# Reviewing a minibinder against a hemerythrin-like protein

The binder covers a largely helical surface of a hemerythrin-like domain-containing protein from an unclassified Cohnella. Tryptophan, tyrosine and small aliphatic side chains lie there among charged and polar ones, drawn from two stretches far apart in the sequence.

The target sequence, which may be one domain of the protein: MIAVNEKTSQRWEKASLGDLIDYIVNVHHAYLYKALPEIDQYARTIESVHGSYQPELGEVRKLVSDVRRELELHLTREEKDMFPLIGKLEREPSYESLRQAERMIRALESDHQSCEETLARLRTVTNDYELPEWACPTYKLAYEKLQELETDLALHAALEDEVLFPRALGRQG

The starting design, a 78-residue minibinder: MSDYRFIDLADTAALLGLSLEQAERVIDQLLPGHPASAFTIRVPRDDPDGFARFLRGFSSMGIDEDEIREAAREAREA

Computed backbone of the complex, before any changes:
């Protein structure tokens, strides 16, 4: 289980929403924008080389492609729509903008759940990322990077769902 | 977006004069719980001091340049 320690949690409690958004965009979103194309390529490569005798790799490639597409769309909606709306809500609060923010937040939280379910299915398909004894370096890297992605996304989504979004809505979660 | 470049953990190690393993220690110390191997930032491509500008973002989180330098020194000595 990934947990933010007490010192880090106190920092986010004291940070402005703008500072929190800047961190999410420049660190967590940056990771995803860089890592997702790389992981997608690793998954395609290992399927191309090993897929004829490791049939689960076709499903791995498909699930990786699905999560990449979902996350890239999700990031765009956050950066283009949700995060500016949080700024507007702070400056000019209104019932209309609050309702709009609530609707967008519910959709974005649903995206997080969907991505986590896809990553859970990847664990099932790979038998918890078990490597064959003969796994080539790219195979090992693909599974290593997928586990890294899972860890980063859990922290990233928790920061948004448990800290940013509740504070944006005026909730002290 | 297209005007950004990425600084990952290996880039951070090079910028701080550290081995990759030492840079991992720095990230573990400064951002406990954050997977160090996933550490990536994006900076404007046309900003030659992009890493320094990112460090100002850490200041909003209570991590400043002196804290980063101290963590790097400790990582070298470990």
């Amino acid at each position: 289980m990934i947990a933010v320690n007490e010192k880090t949690s106190q920092r986010w409690e004291k940070a402005s929403l703008g500072d929190l958004i800047d961190y999410i965009v420049n660190v967590h979103h940056a990771y995803l924008y860089k890592a997702l194309p790389e992981i997608d390529q690793y998954a395609r490569t290992i399927e191309s080389v090993h897929g004829s005798y490791q049939p689960e790799l076709g499903e791995v490639r498909k699930l990786v492609s699905d999560v990449r597409r979902e996350l890239e769309l999700h990031l765009t909606r956050e950066e283009k729509d949700m995060f500016p709306l949080i700024g507007k809500l702070e400056r000019e609060p209104s019932y209309e903008s609050l309702r709009q923010a609530e609707r967008m937040i519910r959709a974005l939280e649903s995206d997080h759940q969907s991505c986590e379910e896809t990553l859970a299915r990847l664990r099932t398909v790979t038998n918890d990322y078990e490597l064959p004894e003969w796994a080539c370096p790219t195979y090992k890297l693909a599974y290593e990077k997928l586990q890294e992605l899972e860890t980063d996304l859990a922290l990233h989504a928790a920061l948004e769902d448990e800290v940013l979004f509740p504070r944006a809505l005026g909730r002290q979660g | 977006m297209s005007d950004y470049r990425f600084i990952d953990l290996a880039d951070t190690a090079a910028l701080l004069g550290l081995s990759l393993e030492q840079a991992e220690r720095v990230i573990d110390q400064l951002l406990p719980g954050h997977p160090a191997s996933a550490f990536t930032i994006r900076v404007p491509r046309d900003d030659p001091d992009g890493f320094a500008r990112f460090l100002r973002g850490f200041s909003s989180m209570g991590i400043d340049e002196d804290e980063i330098r101290e963590a790097a020194r400790e990582a070298r000595e470990a």

Every structure described here, and every gain, loss or lack of effect, is a computational estimate rather than a measurement. Each step edits the working design, meaning the best one so far, and is compared with it. Edits always refer to binder residues.

## Step 1: I41L

Binder I41, on the second strand, only grazes target N26, V27 and A30. With leucine there, predicted binding is stronger, and the edit is kept.

L41 rests against target N26. Binder R42 also gains packing on target N26, and binder M61 on target V27, while contacts with target Y33, A30 and R11 are lost elsewhere. Moving the side-chain branch away from the backbone may let the strand sit better against the helix.

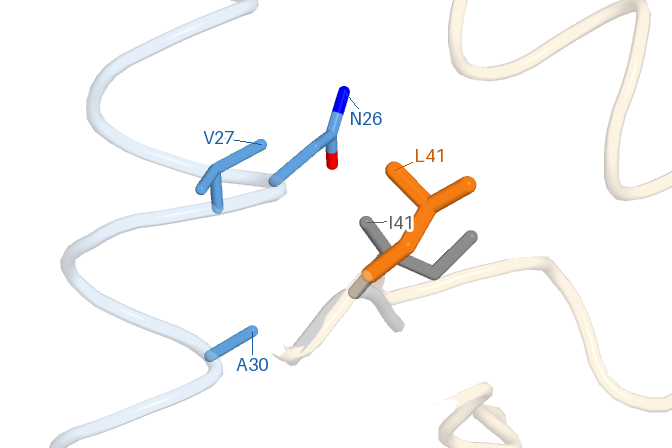
I41L beside target N26, V27 and A30, with the old side chain gray, the new one orange and target residues blue. Only one of the repeated predictions is pictured each time, with dashes for its possible hydrogen bonds; the text counts only contacts that most of the models share.

## Step 2: F6V+T40W+R42N

Binder F6, on the first strand, touches target A30 and K34, and loop residue T40 touches target A30 and Y31. Binder R42, on the second strand, lies against target N26, shares a backbone hydrogen bond with it and forms a salt bridge with target E79. The combination is computed to be highly unfavorable and is dropped.

The variant cannot be placed reliably on the target. Tryptophan may be too large for the threonine's space, but any of the edits could be responsible.

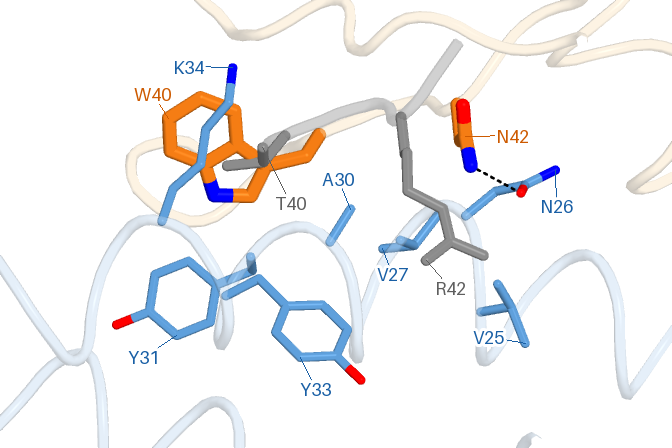
T40W and R42N with target N26, A30, Y31 and K34.

## Step 3: A38I+R42M+M61L

In the binder's loops, A38 meets target Y31 and E148, and M61 meets target Y23 and V27. Binder R42 engages target N26 and E79. Predicted binding is essentially unchanged, so the working design stands.

I38 additionally reaches target D152, and L61 lies against target W12 and Y23. M42 loses the salt bridge but keeps the backbone bond and touches target V25. Gains and losses may cancel.

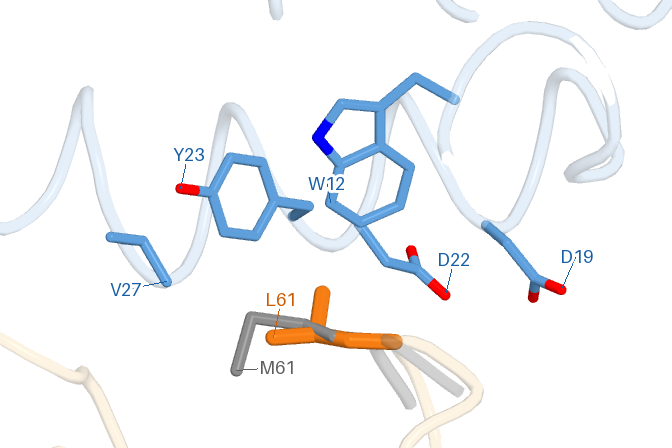
M61L among target W12, Y23 and V27.

## Step 4: P35K

Binder P35 sits in a loop against target T151. Lysine makes predicted binding weaker, and proline stays.

K35 touches target E148 instead, with no salt bridge despite the opposite charges. Proline's ring probably helps by stiffening the loop and fitting against target T151.

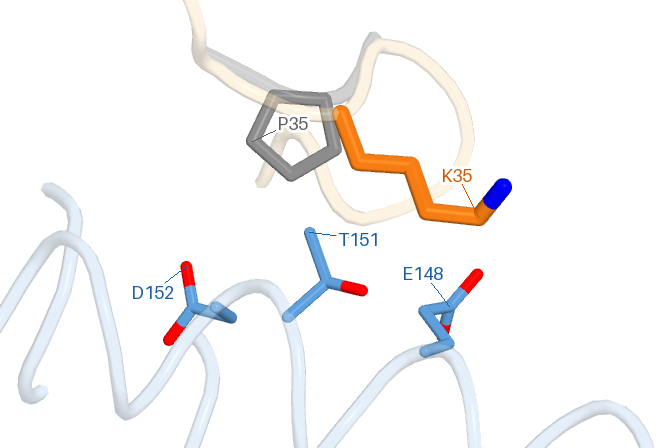
P35K near target E148, T151 and D152.

## Step 5: D8N+R42H

Binder D8, in a loop, forms a salt bridge with target K34, while binder R42 pairs with target E79 and holds target N26. Predicted binding is much weaker, and neither edit is retained.

No dependable model of the complex emerges. Removing both charge pairs is a plausible cause, though their separate effects are unknown.

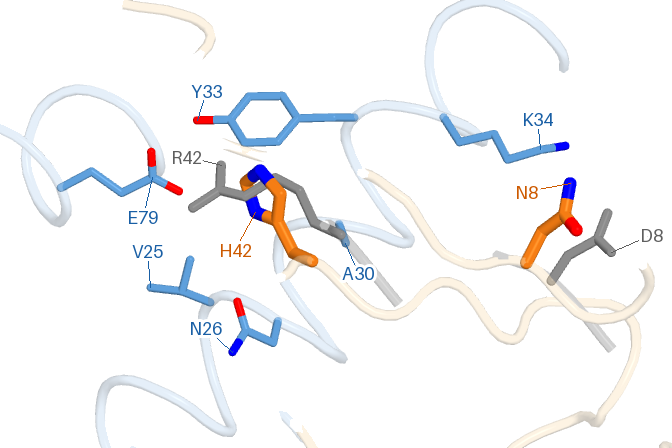
R42H and D8N with target N26, K34 and E79.

## Step 6: S60K

Binder S60, on the third helix, makes only glancing contact with target D19, D22 and N26. The edit is computed to be favorable and joins the working design.

K60 lies against target D22. A larger side chain seems to reach surface that serine cannot, and positive charge may suit this acidic neighborhood without being required.

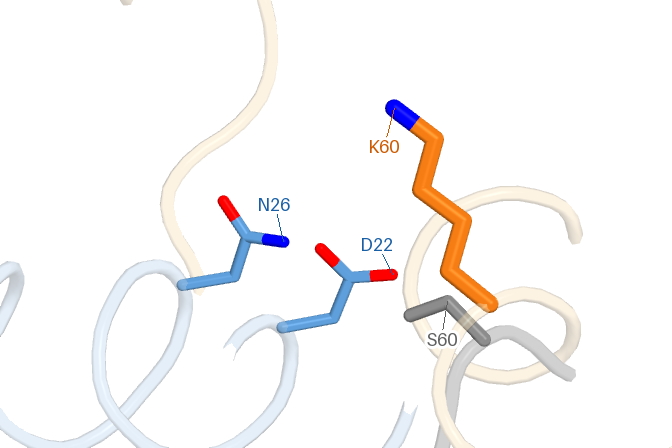
S60K beside target D22 and N26.

## Step 7: F6L+D47E+M61P

Binder F6 touches target A30 and K34, binder M61 touches target Y23 and V27, and the binder's loop residue D47 has no consistent partner. Together the edits give weaker predicted binding and are set aside.

L6 keeps only target K34, P61 shifts to target W12, and E47 stays off the interface. Despite some new contacts elsewhere, binder H34 loses target Y23 and H28, and binder F39 loses target V27. This wider rearrangement may be the cost, but it cannot be traced to one edit.

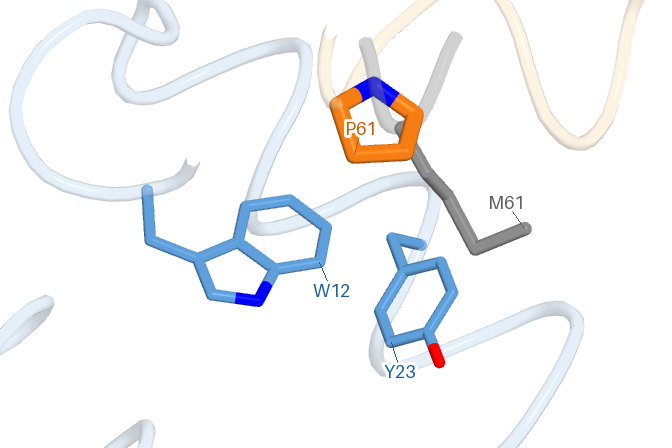
M61P with target W12 and Y23, the old binder laid onto the new pose.

## Step 8: L15I+R53D+G57I

Binder L15 is on the first helix, R53 and G57 are on the third, and none has a lasting contact with the target. Predicted binding comes out stronger, and all three edits carry forward.

I57 now covers target Y23 and N26, while I15 and D53 remain unengaged. Binder K60 gains a salt bridge with target D19, although binder H34 again loses target Y23 and H28, so that loss alone cannot explain step 7. Nonpolar bulk against the tyrosine ring is the likeliest benefit, though G57I is not tested alone.

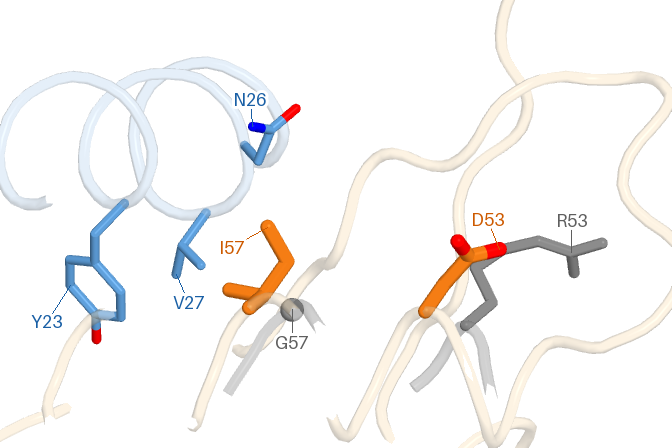
G57I and R53D with target Y23, N26 and V27, the old binder laid onto the new pose.

## Step 9: S37G+R42A+M61P

Binder S37, in a loop, hydrogen-bonds to target E148. Binder R42 now holds target N26 through packing and hydrogen bonds, and binder M61 touches target W12, L20 and Y23. The set is computed to be roughly neutral and is not adopted.

G37 only brushes target K145 and E148, and P61 sits against target W12 and Y23. A42 keeps its packing and backbone bond with target N26 but loses arginine's additional hydrogen bond. A benefit at one site could be masking a cost at another.

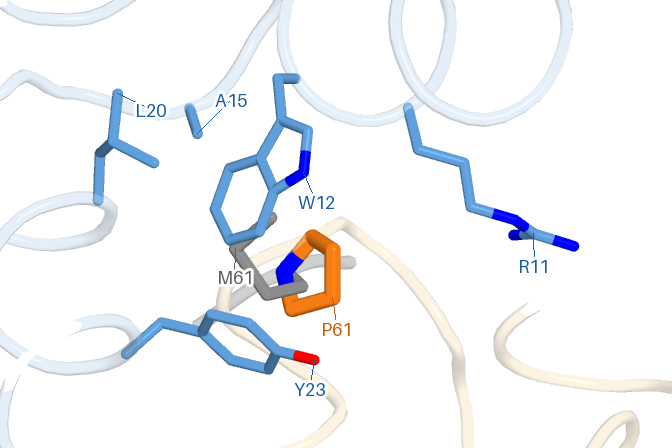
M61P among target W12, L20 and Y23.

## Step 10: F6L+S37G+M61P

Binder F6 again starts against target A30 and K34, binder S37 bonded to target E148, and binder M61 on target W12, L20 and Y23. This combination is computed to be favorable and becomes the working design.

L6 touches target K34, G37 gives up the hydrogen bond, and both P61 and binder K60 settle against target W12 and Y23. Packing on these aromatic rings may help. F6L and M61P are also in the unfavorable step 7, so their value may depend on surrounding residues such as binder I57.

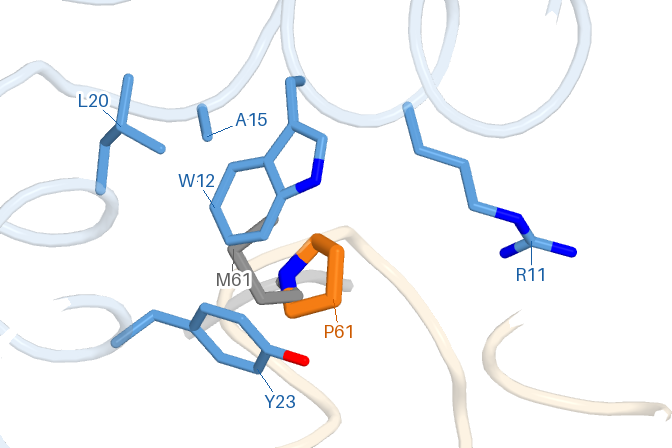
M61P with target R11, W12, A15, L20 and Y23.

## Step 11: A36P+R42A

Binder A36 is a loop residue with no regular target contact, while binder R42 is bonded to target N26. Predicted binding is far weaker, and the pair is discarded.

P36 stays off the target, A42 keeps the backbone bond but not the additional hydrogen bond, and binder K60 leaves target Y23. These modest changes do not explain so large a loss.

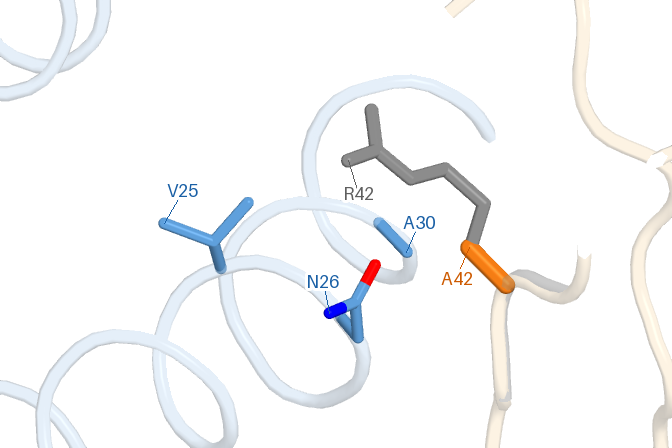
R42A beside target V25, N26 and A30.

## Step 12: R42A

Here binder R42, with its packing and hydrogen bonds to target N26, is changed alone. The edit is computed to be unfavorable, so arginine remains.

Alanine preserves the packing and backbone bond, which suggests that arginine's additional hydrogen bond contributes. The larger loss in step 11 points to a further cost from A36P, perhaps loop strain.

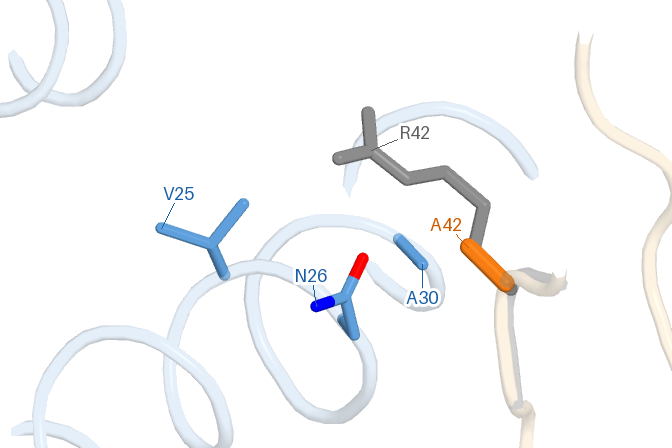
R42A with target V25, N26 and A30.

## Step 13: K60V+I63Y

Binder K60 lies on target W12, D19, D22 and Y23, forming salt bridges with the aspartates. Binder I63, in the following loop, touches target R11. Predicted binding is stronger, and both edits are kept.

V60 contacts target W12, D19, L20 and Y23, Y63 has no stable partner, and binder L41 regains the contact with target N26 lost in step 10. Compact nonpolar packing may outweigh exposed salt bridges, which compete with water, although an indirect effect of Y63 is possible.

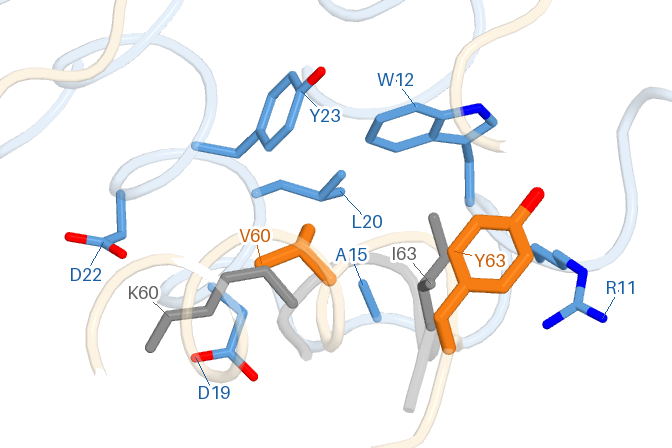
K60V and I63Y with target R11, W12, D19, L20, D22 and Y23.

## Step 14: L6A+G37P+A38P

Binder L6 touches target K34, binder G37 skims target K145 and E148, and binder A38 rests on target Y31. The edits are computed to be strongly unfavorable and are rejected.

The binder's placement becomes too uncertain to read contacts. Consecutive prolines may distort the loop, and shortening L6 may remove useful packing.

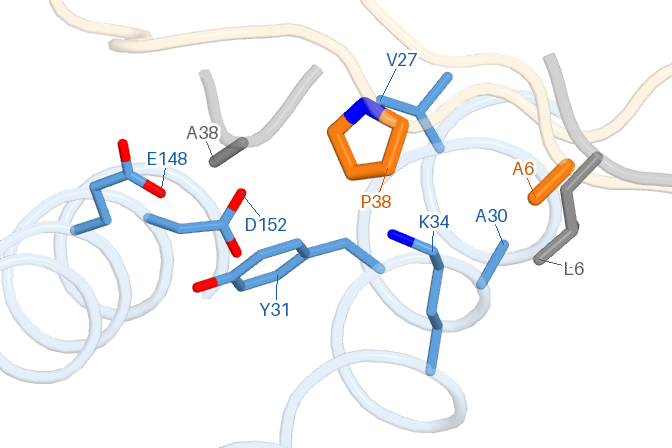
A38P and L6A near target Y31, K34 and E148, the variant laid onto the earlier design's pose.

## Step 15: G37R

Binder G37 lies at the fringe of target K145 and E148. Arginine leaves predicted binding about the same, so glycine stays.

R37 only grazes target E144 and E148, though binder A38 recovers contact with target E148. No salt bridge forms, perhaps because the arginine remains mostly in solvent.

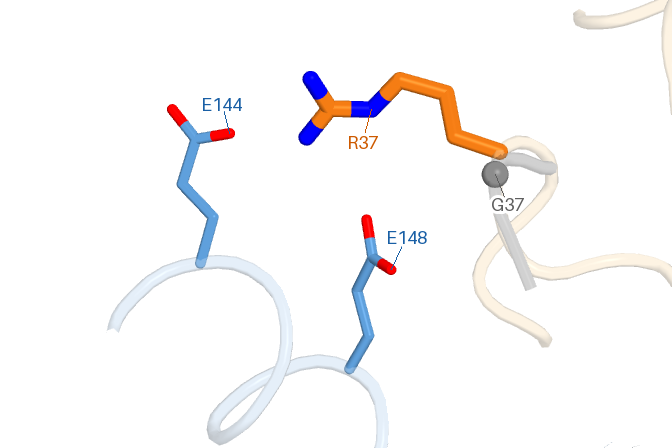
G37R near target E144 and E148.

## The resulting design

The best design comes from step 13, and its predicted binding is much stronger than the starting design's, with a confidently modelled interface. Relative to the start, it carries F6L+L15I+S37G+I41L+R53D+G57I+S60V+M61P+I63Y.

Its sequence: MSDYRLIDLADTAAILGLSLEQAERVIDQLLPGHPAGAFTLRVPRDDPDGFADFLRIFSVPGYDEDEIREAAREAREA

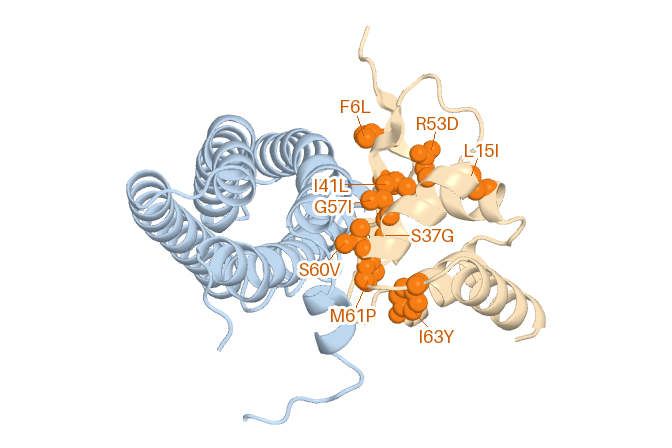
The final complex, with the target pale blue, the binder pale orange and side chains that differ from the start as orange spheres.

## What this target wants from a binder

The predictions favor nonpolar side chains over target W12, L20, Y23 and V27, supplied here by binder I57, V60 and P61, each introduced alongside other edits. Polar contacts border this patch: binder R56 pairs with target D22, and the backbone of binder G62 bonds to target R11.

At target N26, single edits support leucine over isoleucine at binder position 41 and arginine over alanine at 42, where packing combines with hydrogen bonding. Proline is preferred to lysine at binder position 35, against target E148 and T151. Binder A38 and T40 cover target Y31, binder L6 meets target K34, and binder H34 meets target L155, though their preferences are less well established. Binder position 37 accepts glycine or arginine.

The predictions argue against new prolines at binder positions 36 to 38, and against the combinations containing T40W or replacing R42 with asparagine or histidine. A complementary charge is no guarantee of stronger predicted binding, and close side-chain fit appears to be the better guide.